User: The target is a cyclophilin-like domain-containing protein from Pseudomonadota.

Target sequence: MKINVIANGKTLSATISNGTSAQDFYKMLPLELELSDYAGEEKISYLPRKLDVSQEPSGVSASIGDINYYAPWGNLAIFYKPHEKSRGLVHLGKFDGDFSAILSGEKIKVRLEKAE

Starting minibinder: MNVDFSKIDFEEESVILIYKRGDKIFKVVIEKGIVTIYELIDGKWVEDWKGEVDKRGKRMLNEVIKHEDVLYLKIN

The predicted pose of the binder on its target:
Amino acid sequence: MKINVIANGKTLSATISNGTSAQDFYKMLPLELELSDYAGEEKISYLPRKLDVSQEPSGVSASIGDINYYAPWGNLAIFYKPHEKSRGLVHLGKFDGDFSAILSGEKIKVRLEKAE
Amino acid sequence: MNVDFSKIDFEEESVILIYKRGDKIFKVVIEKGIVTIYELIDGKWVEDWKGEVDKRGKRMLNEVIKHEDVLYLKIN
């Protein structure tokens, strides 16, 4: 399943994975979020509710372009650098191509919506 | 606040942290290596997360006390 991520007037494409948490995330769209830089490695924003992670591995590593969820704090985590496996990190999806538009500045407002 | 959670031994120390994020209030209890995070909902603490965290989780705790409104913090 595909989503659109709209930032600074640009529409970016991403693919949502088949996991139960990723499907739970897909069901809450559309969302408007403000992404903040975290650690020079990721953009994060709290989600309006916690995802159900009961069927997910205890943690995953992350690759550039991954759209993940950090269960302890309930935040979306979009990686623009690799990250080692971390307990509580859950894979939701991945950008299909260039996503540099969301990397502008310390904070950026984005809209996430289902792609038809 | 001058606490660095990366230097706290979660197996030996216990922690109670209460903080406010917007209109939400959370409680973090750390005891014998287990982190339990609650949200205050309708006057009751409702469990959001329970488990061990790694260095990423300790870094997130440091971000919480740096950026959020800390209402209570006790470390024993």
């Amino acid at each position: 399943m595909k989503i659109n991520v709209i930032a600074n007037g640009k529409t970016l494409s991403a693919t949502i994975s088949n996991g139960t948490s990723a499907q739970d995330f897909y069901k809450m769209l559309p969302l408007e979020l403000e992404l903040s830089d975290y650690a020079g490695e990721e953009k994060i924003s709290y989600l309006p509710r916690k995802l159900d992670v009961s069927q997910e591995p205890s943690g995953v590593s992350a690759s550039i372009g991954d759209i993940n969820y950090y269960a302890p704090w309930g935040n979306l985590a979009i990686f623009y650098k690799p990250h080692e496996k971390s307990r509580g990190l859950v894979h939701l999806g991945k950008f299909d191509g260039d996503f540099s538009a969301i990397l502008s500045g310390e904070k950026i407002k984005v809209r996430l919506e289902k792609a038809e | 606040m001058n606490v660095d959670f990366s230097k706290i031994d979660f197996e030996e120390e216990s922690v109670i942290l209460i903080y406010k994020r917007g209109d939400k209030i959370f409680k973090v209890v750390i005891e014998k290596g287990i982190v339990t995070i609650y949200e205050l909902i309708d006057g009751k603490w409702v469990e959001d997360w329970k488990g061990e965290v790694d260095k990423r989780g300790k870094r997130m705790l440091n971000e919480v006390i740096k950026h959020e409104d800390v209402l209570y913090l006790k470390i024993n």

All structures and binding outcomes here are computed predictions, untested by experiment.

What does D48E/R56K/M60L do as a first step?

Expert: The binder's D48 rests against target K50. Its helix residue R56 forms a salt bridge with target E42 and touches Y70, S86 and L89, while M60 meets target Y38, Y70 and W73. The combination is predicted to impair binding, so the starting design remains the parent sequence.

E48 adds a salt bridge to target K50, and L60 keeps its aromatic neighbors. K56 still pairs with target E42 but trades its other partners for H83. Losing arginine's broad contact may matter, though no mutation is isolated here.

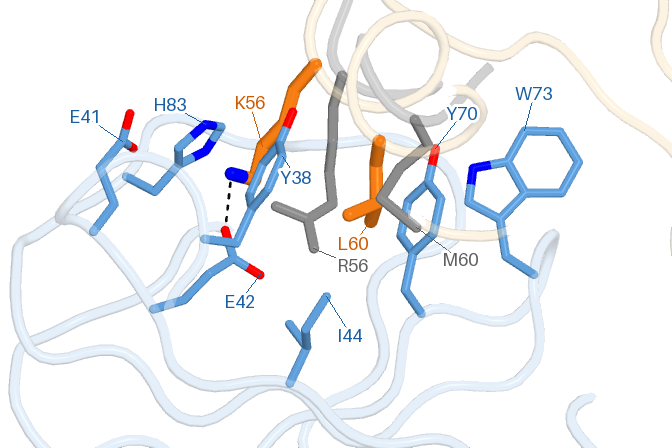
R56K/M60L near target Y38, E42, Y70, W73 and H83, with old side chains gray, new ones orange and target residues blue. Here and below, any dashes link polar atoms that lie close in one sampled model; a bond that most other predictions lack is treated as absent in the text.

User: What about E11K?

Expert: E11 sits in a binder loop without lasting target contact. Predicted binding is essentially unchanged, and the mutation is not kept. K11 also finds no partner, which may be why reversing the charge matters little.

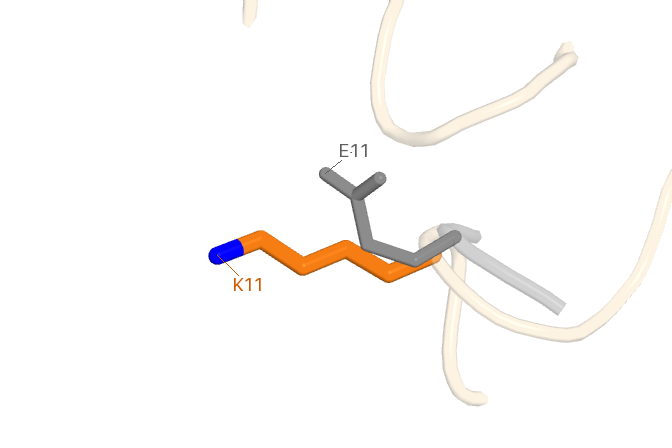
E11K, with no target residue close enough to draw.

User: And E13I?

Expert: The binder's E13 is another loop residue with no stable hold on the target. This mutation comes out ahead in the prediction and joins the parent sequence.

I13 makes no steady contact either. Elsewhere, binder R21 and K24 gain hydrogen bonds to the target backbone at W73 and P48, respectively, and W49 reaches target R87, while some other packing is lost. Any benefit appears indirect.

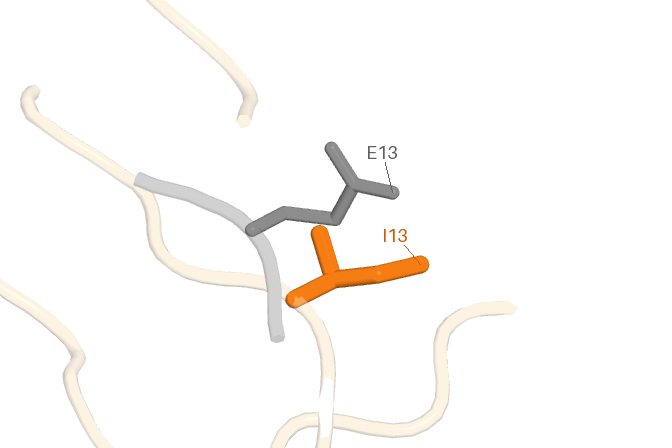
E13I, with no target residue nearby.

User: What happens with G57F?

Expert: G57, in the binder's helix, hydrogen-bonds through its backbone to target Y70. The step is a predicted gain and is carried forward. F57 preserves that bond and lays its ring against target P72 and W73, probably covering nonpolar surface that glycine cannot.

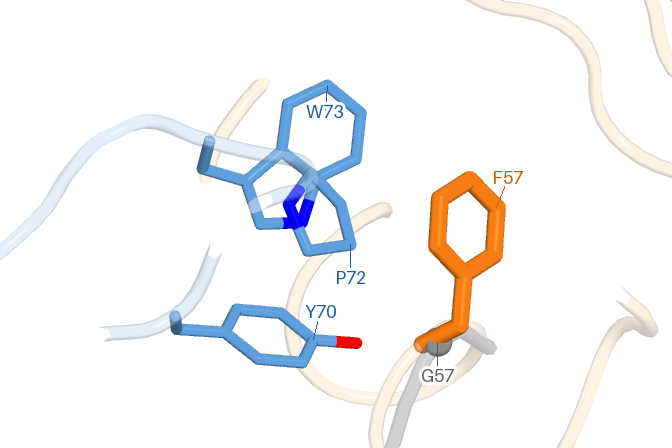
G57F beside target Y70, P72 and W73.

User: And F57W at the same position?

Expert: The binder's F57 has the backbone bond to target Y70 and contacts with P72 and W73. Predicted binding is much weaker with tryptophan, so F57 stays. W57 has the same partners, although binder E52 loses its packing against target R87. The contacts hardly explain so large a drop; perhaps the bigger ring fits poorly.

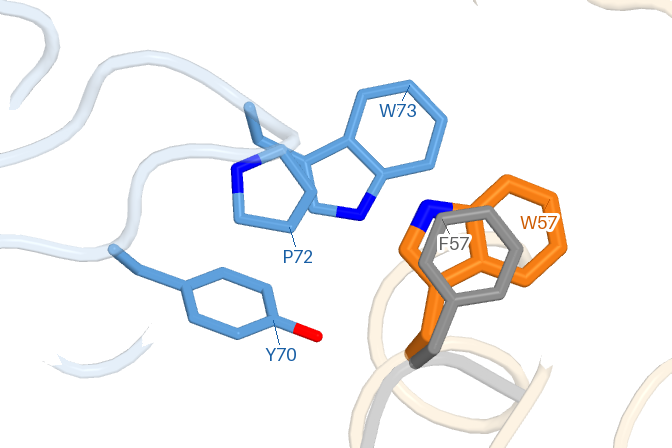
F57W with target Y70, P72 and W73.

User: How does K24I/F26E/D54A fare?

Expert: On the binder's second strand, K24 grazes target P48 and R49, and F26 leans on target K50. Loop residue D54 hydrogen-bonds to target S86 and the R87 backbone. The result is a large predicted loss, and the set is dropped.

I24 has no lasting contact, E26 forms a salt bridge with target K50, and A54 only brushes target S86. Binder R21 also ends up near the like-charged target K50. Lost hydrogen bonds and aromatic packing plausibly outweigh the new charge pair, but their shares are unknown.

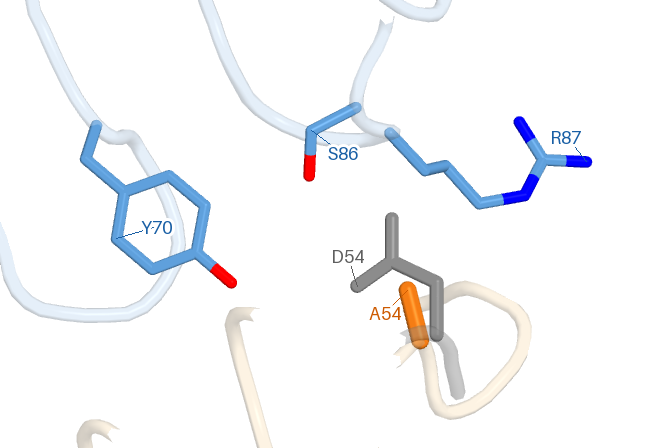
D54A near target Y70, S86 and R87.

User: What does M60F do?

Expert: The binder's M60 lies against target Y38, Y70 and W73. The prediction comes out about level, so the parent sequence keeps methionine. F60 touches target Y70, P72 and W73, while binder V64 loses contact with W73. This looks like an even exchange of packing.

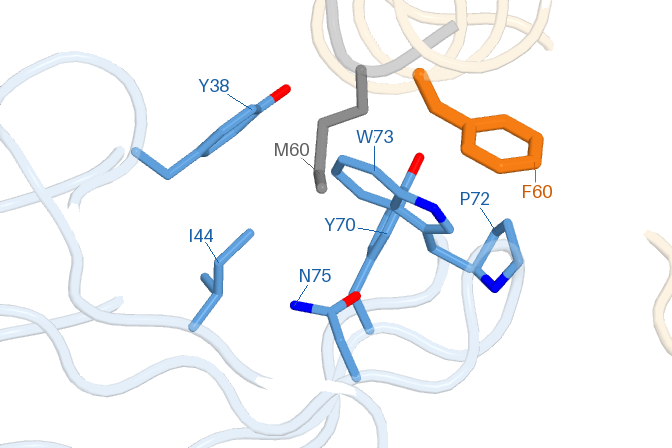
M60F among target Y38, Y70, P72 and W73.

User: What about K50E on the binder?

Expert: This lysine on the fourth strand has no regular target partner. There is no appreciable change in predicted binding, and the mutation is left out. E50 skims target R87 while binder E52 loses its salt bridge to that arginine, so the extra acid may simply compete with an existing one.

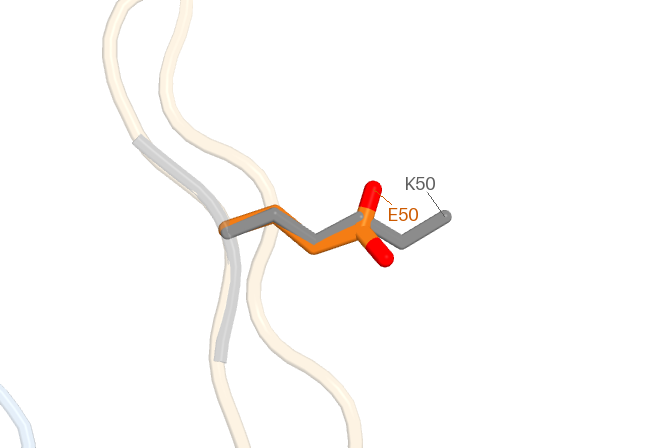
Binder K50E, with no target residue close enough to show.

User: And its neighbor, W49Y?

Expert: The binder's W49 spreads across target A71, P72, R87 and G88. Tyrosine is computed to be unfavorable, so W49 remains. Y49 no longer reaches target R87, and binder E52 loses its salt bridge there too. The broader tryptophan ring likely helps hold that arginine in place.

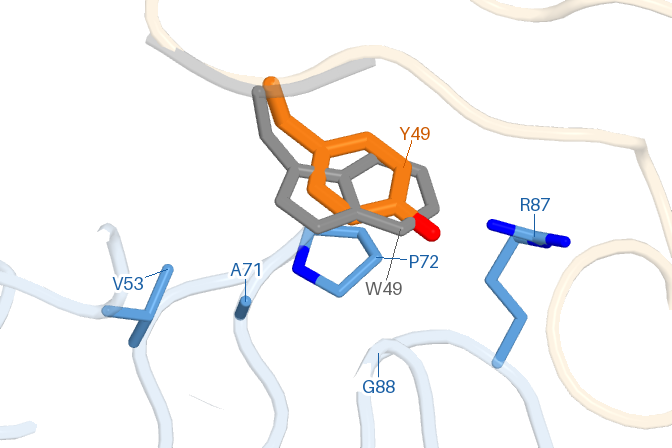
W49Y beside target A71, P72, R87 and G88.

User: How does R21N/E63R/V64A compare?

Expert: R21, on the binder's first strand, touches target Y46 and hydrogen-bonds to the W73 backbone. In the helix, E63 meets target Y38 and V64 meets target W73. The trio comes out behind in the prediction and is discarded.

N21 keeps target Y46 but loses the hydrogen bond, R63 adds target I44, and A64 still touches W73. Asparagine's shorter reach is a possible cause, though the other mutations may contribute.

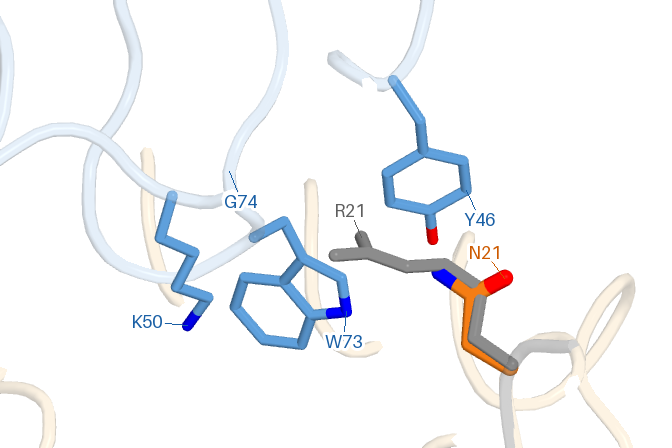
R21N near target Y46, K50, W73 and G74.

User: What happens with Y19R/G22D/M60F?

Expert: The binder's Y19, on the first strand, rests on target W73, loop residue G22 has no steady partner, and M60 contacts target Y38, Y70 and W73. Together the mutations are predicted to improve binding, and all enter the parent sequence.

R19 only grazes target P72 and W73, D22 stays unengaged, and F60 meets target Y70, P72 and W73. Binder E68 gains a hydrogen bond to W73 as V64 loses its contact there. Since M60F alone is neutral, the gain seems to need at least one of the other mutations, possibly acting with F60.

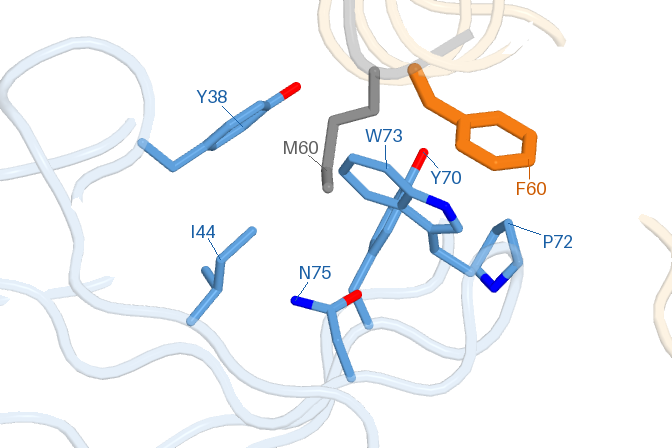
M60F with target Y38, Y70, P72 and W73 around it.

User: What about I16T/D48T/K74E?

Expert: Of these binder strand residues, only D48 steadily engages the target, now through a salt bridge with K50. This step is computed to be strongly unfavorable and is not adopted.

T48 replaces the salt bridge with a hydrogen bond, while T16 and E74 find no partners. The binder gains some contacts but loses others at target P72 and W73. Losing the charge pair may hurt, and T16 or E74 might disturb the binder's fold.

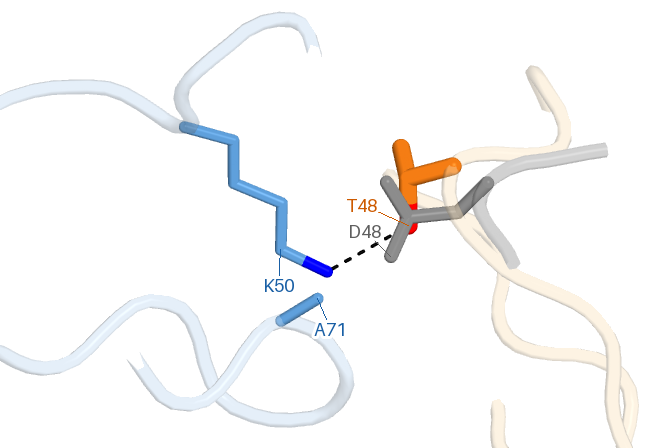
D48T beside target K50 and A71.

User: And I65V?

Expert: I65 lies in the binder's helix, with no persistent target contact. Predicted binding is weaker, so isoleucine stays. V65 has no partner either, and the contacts offer no explanation; the missing methyl group might loosen packing within the binder.

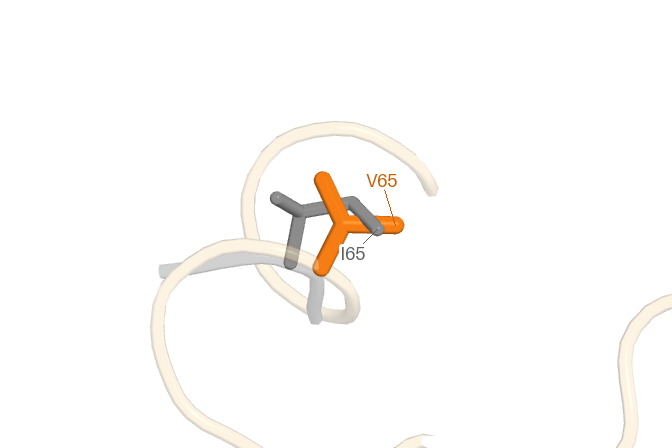
I65V, with no target residue in drawing range.

User: What does D48E do alone?

Expert: The binder's D48 sits against target K50 and pairs with its charge. The mutation brings a predicted loss and is set aside. E48 keeps the salt bridge, but binder F60 leaves target P72, and binder E63 and E68 lose target W73 as R19 and V28 settle against it. The longer side chain may shift how the binder sits.

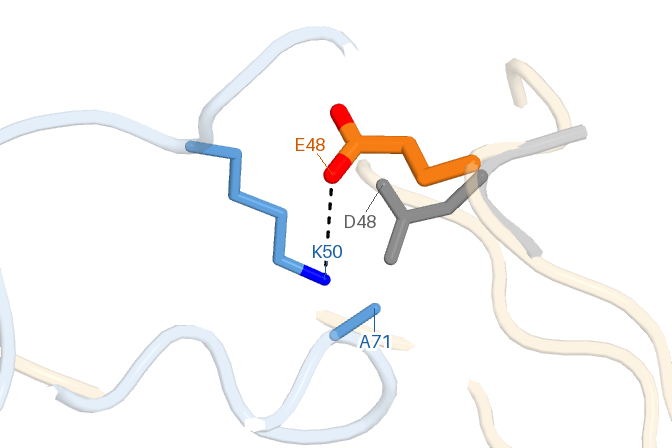
D48E near target K50 and A71.

User: And D48T alone?

Expert: The starting point is again binder D48 paired with target K50. Threonine is predicted to impair binding, leaving the parent sequence unchanged. T48 hydrogen-bonds to the lysine instead, and binder R59, F60 and E63 lose target Y38, P72 and W73, respectively, despite gains elsewhere.

Taken with D48E, this suggests that both charge and length matter. The loss is smaller than with I16T/D48T/K74E, implying an added cost from one or both of those companions.

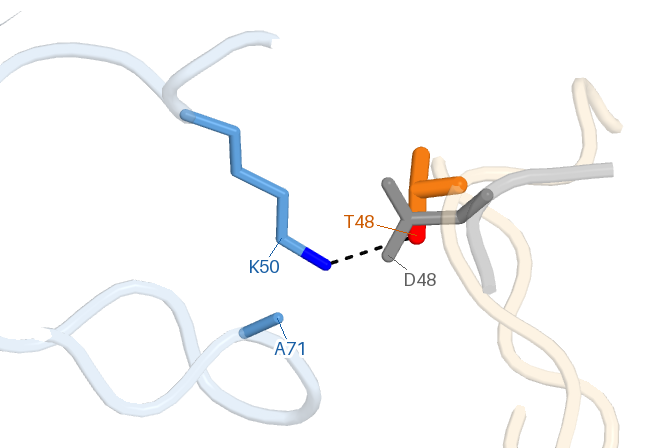
D48T with target K50 and A71.

User: How does Y72G fare?

Expert: Y72, on the binder's fifth strand, has no sustained target contact. Glycine comes out behind in the prediction and is not retained. G72 has no target partner either, so the cause may be internal: glycine removes side-chain packing and generally suits strands poorly.

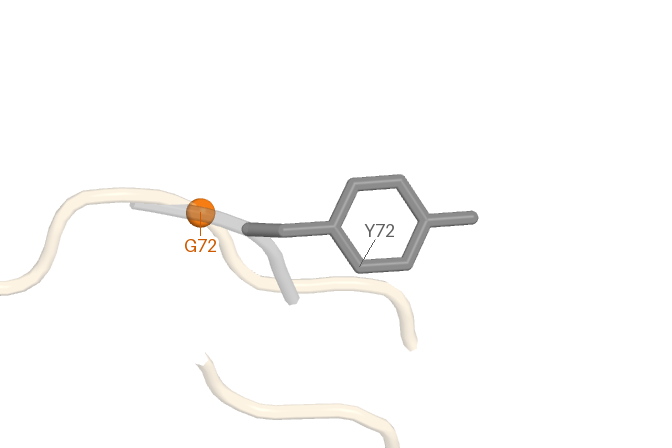
Y72G, with no target residue near enough to draw.

User: Which design is best overall?

Expert: The one carrying E13I/Y19R/G22D/G57F/M60F. Its predicted binding is much stronger than the starting design's, and its interface is modelled with confidence.

Its sequence is: MNVDFSKIDFEEISVILIRKRDDKIFKVVIEKGIVTIYELIDGKWVEDWKGEVDKRFKRFLNEVIKHEDVLYLKIN

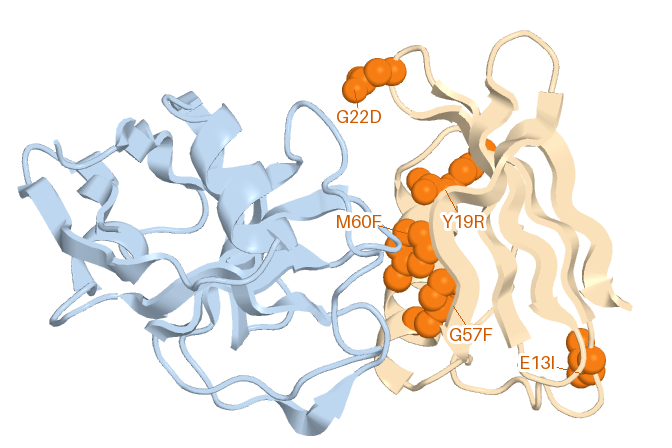
The final complex, with the target pale blue, the binder pale orange and side chains that differ from the start as orange spheres.

User: What does this target want from a binder?

Expert: The predictions favor aromatic packing around target Y70, P72 and W73, with phenylalanine at binder position 57 and tryptophan at 49. Position 60 accepts methionine or phenylalanine. I13 is favored without a direct contact, and R19, D22 and F60 are favored as a group.

Around that center, the best model has polar anchors: binder D48 pairs with target K50, E52 with target R87 and R56 with target E42, while D54 and R21 hydrogen-bond to the target backbone at R87 and W73. Of these, only D48 is tested by single mutations.

The predictions argue against tryptophan at binder position 57, tyrosine at 49, glutamate or threonine at 48, and combinations that replace the polar anchors. They also disfavor trimming binder I65 or Y72, even though neither steadily touches the target.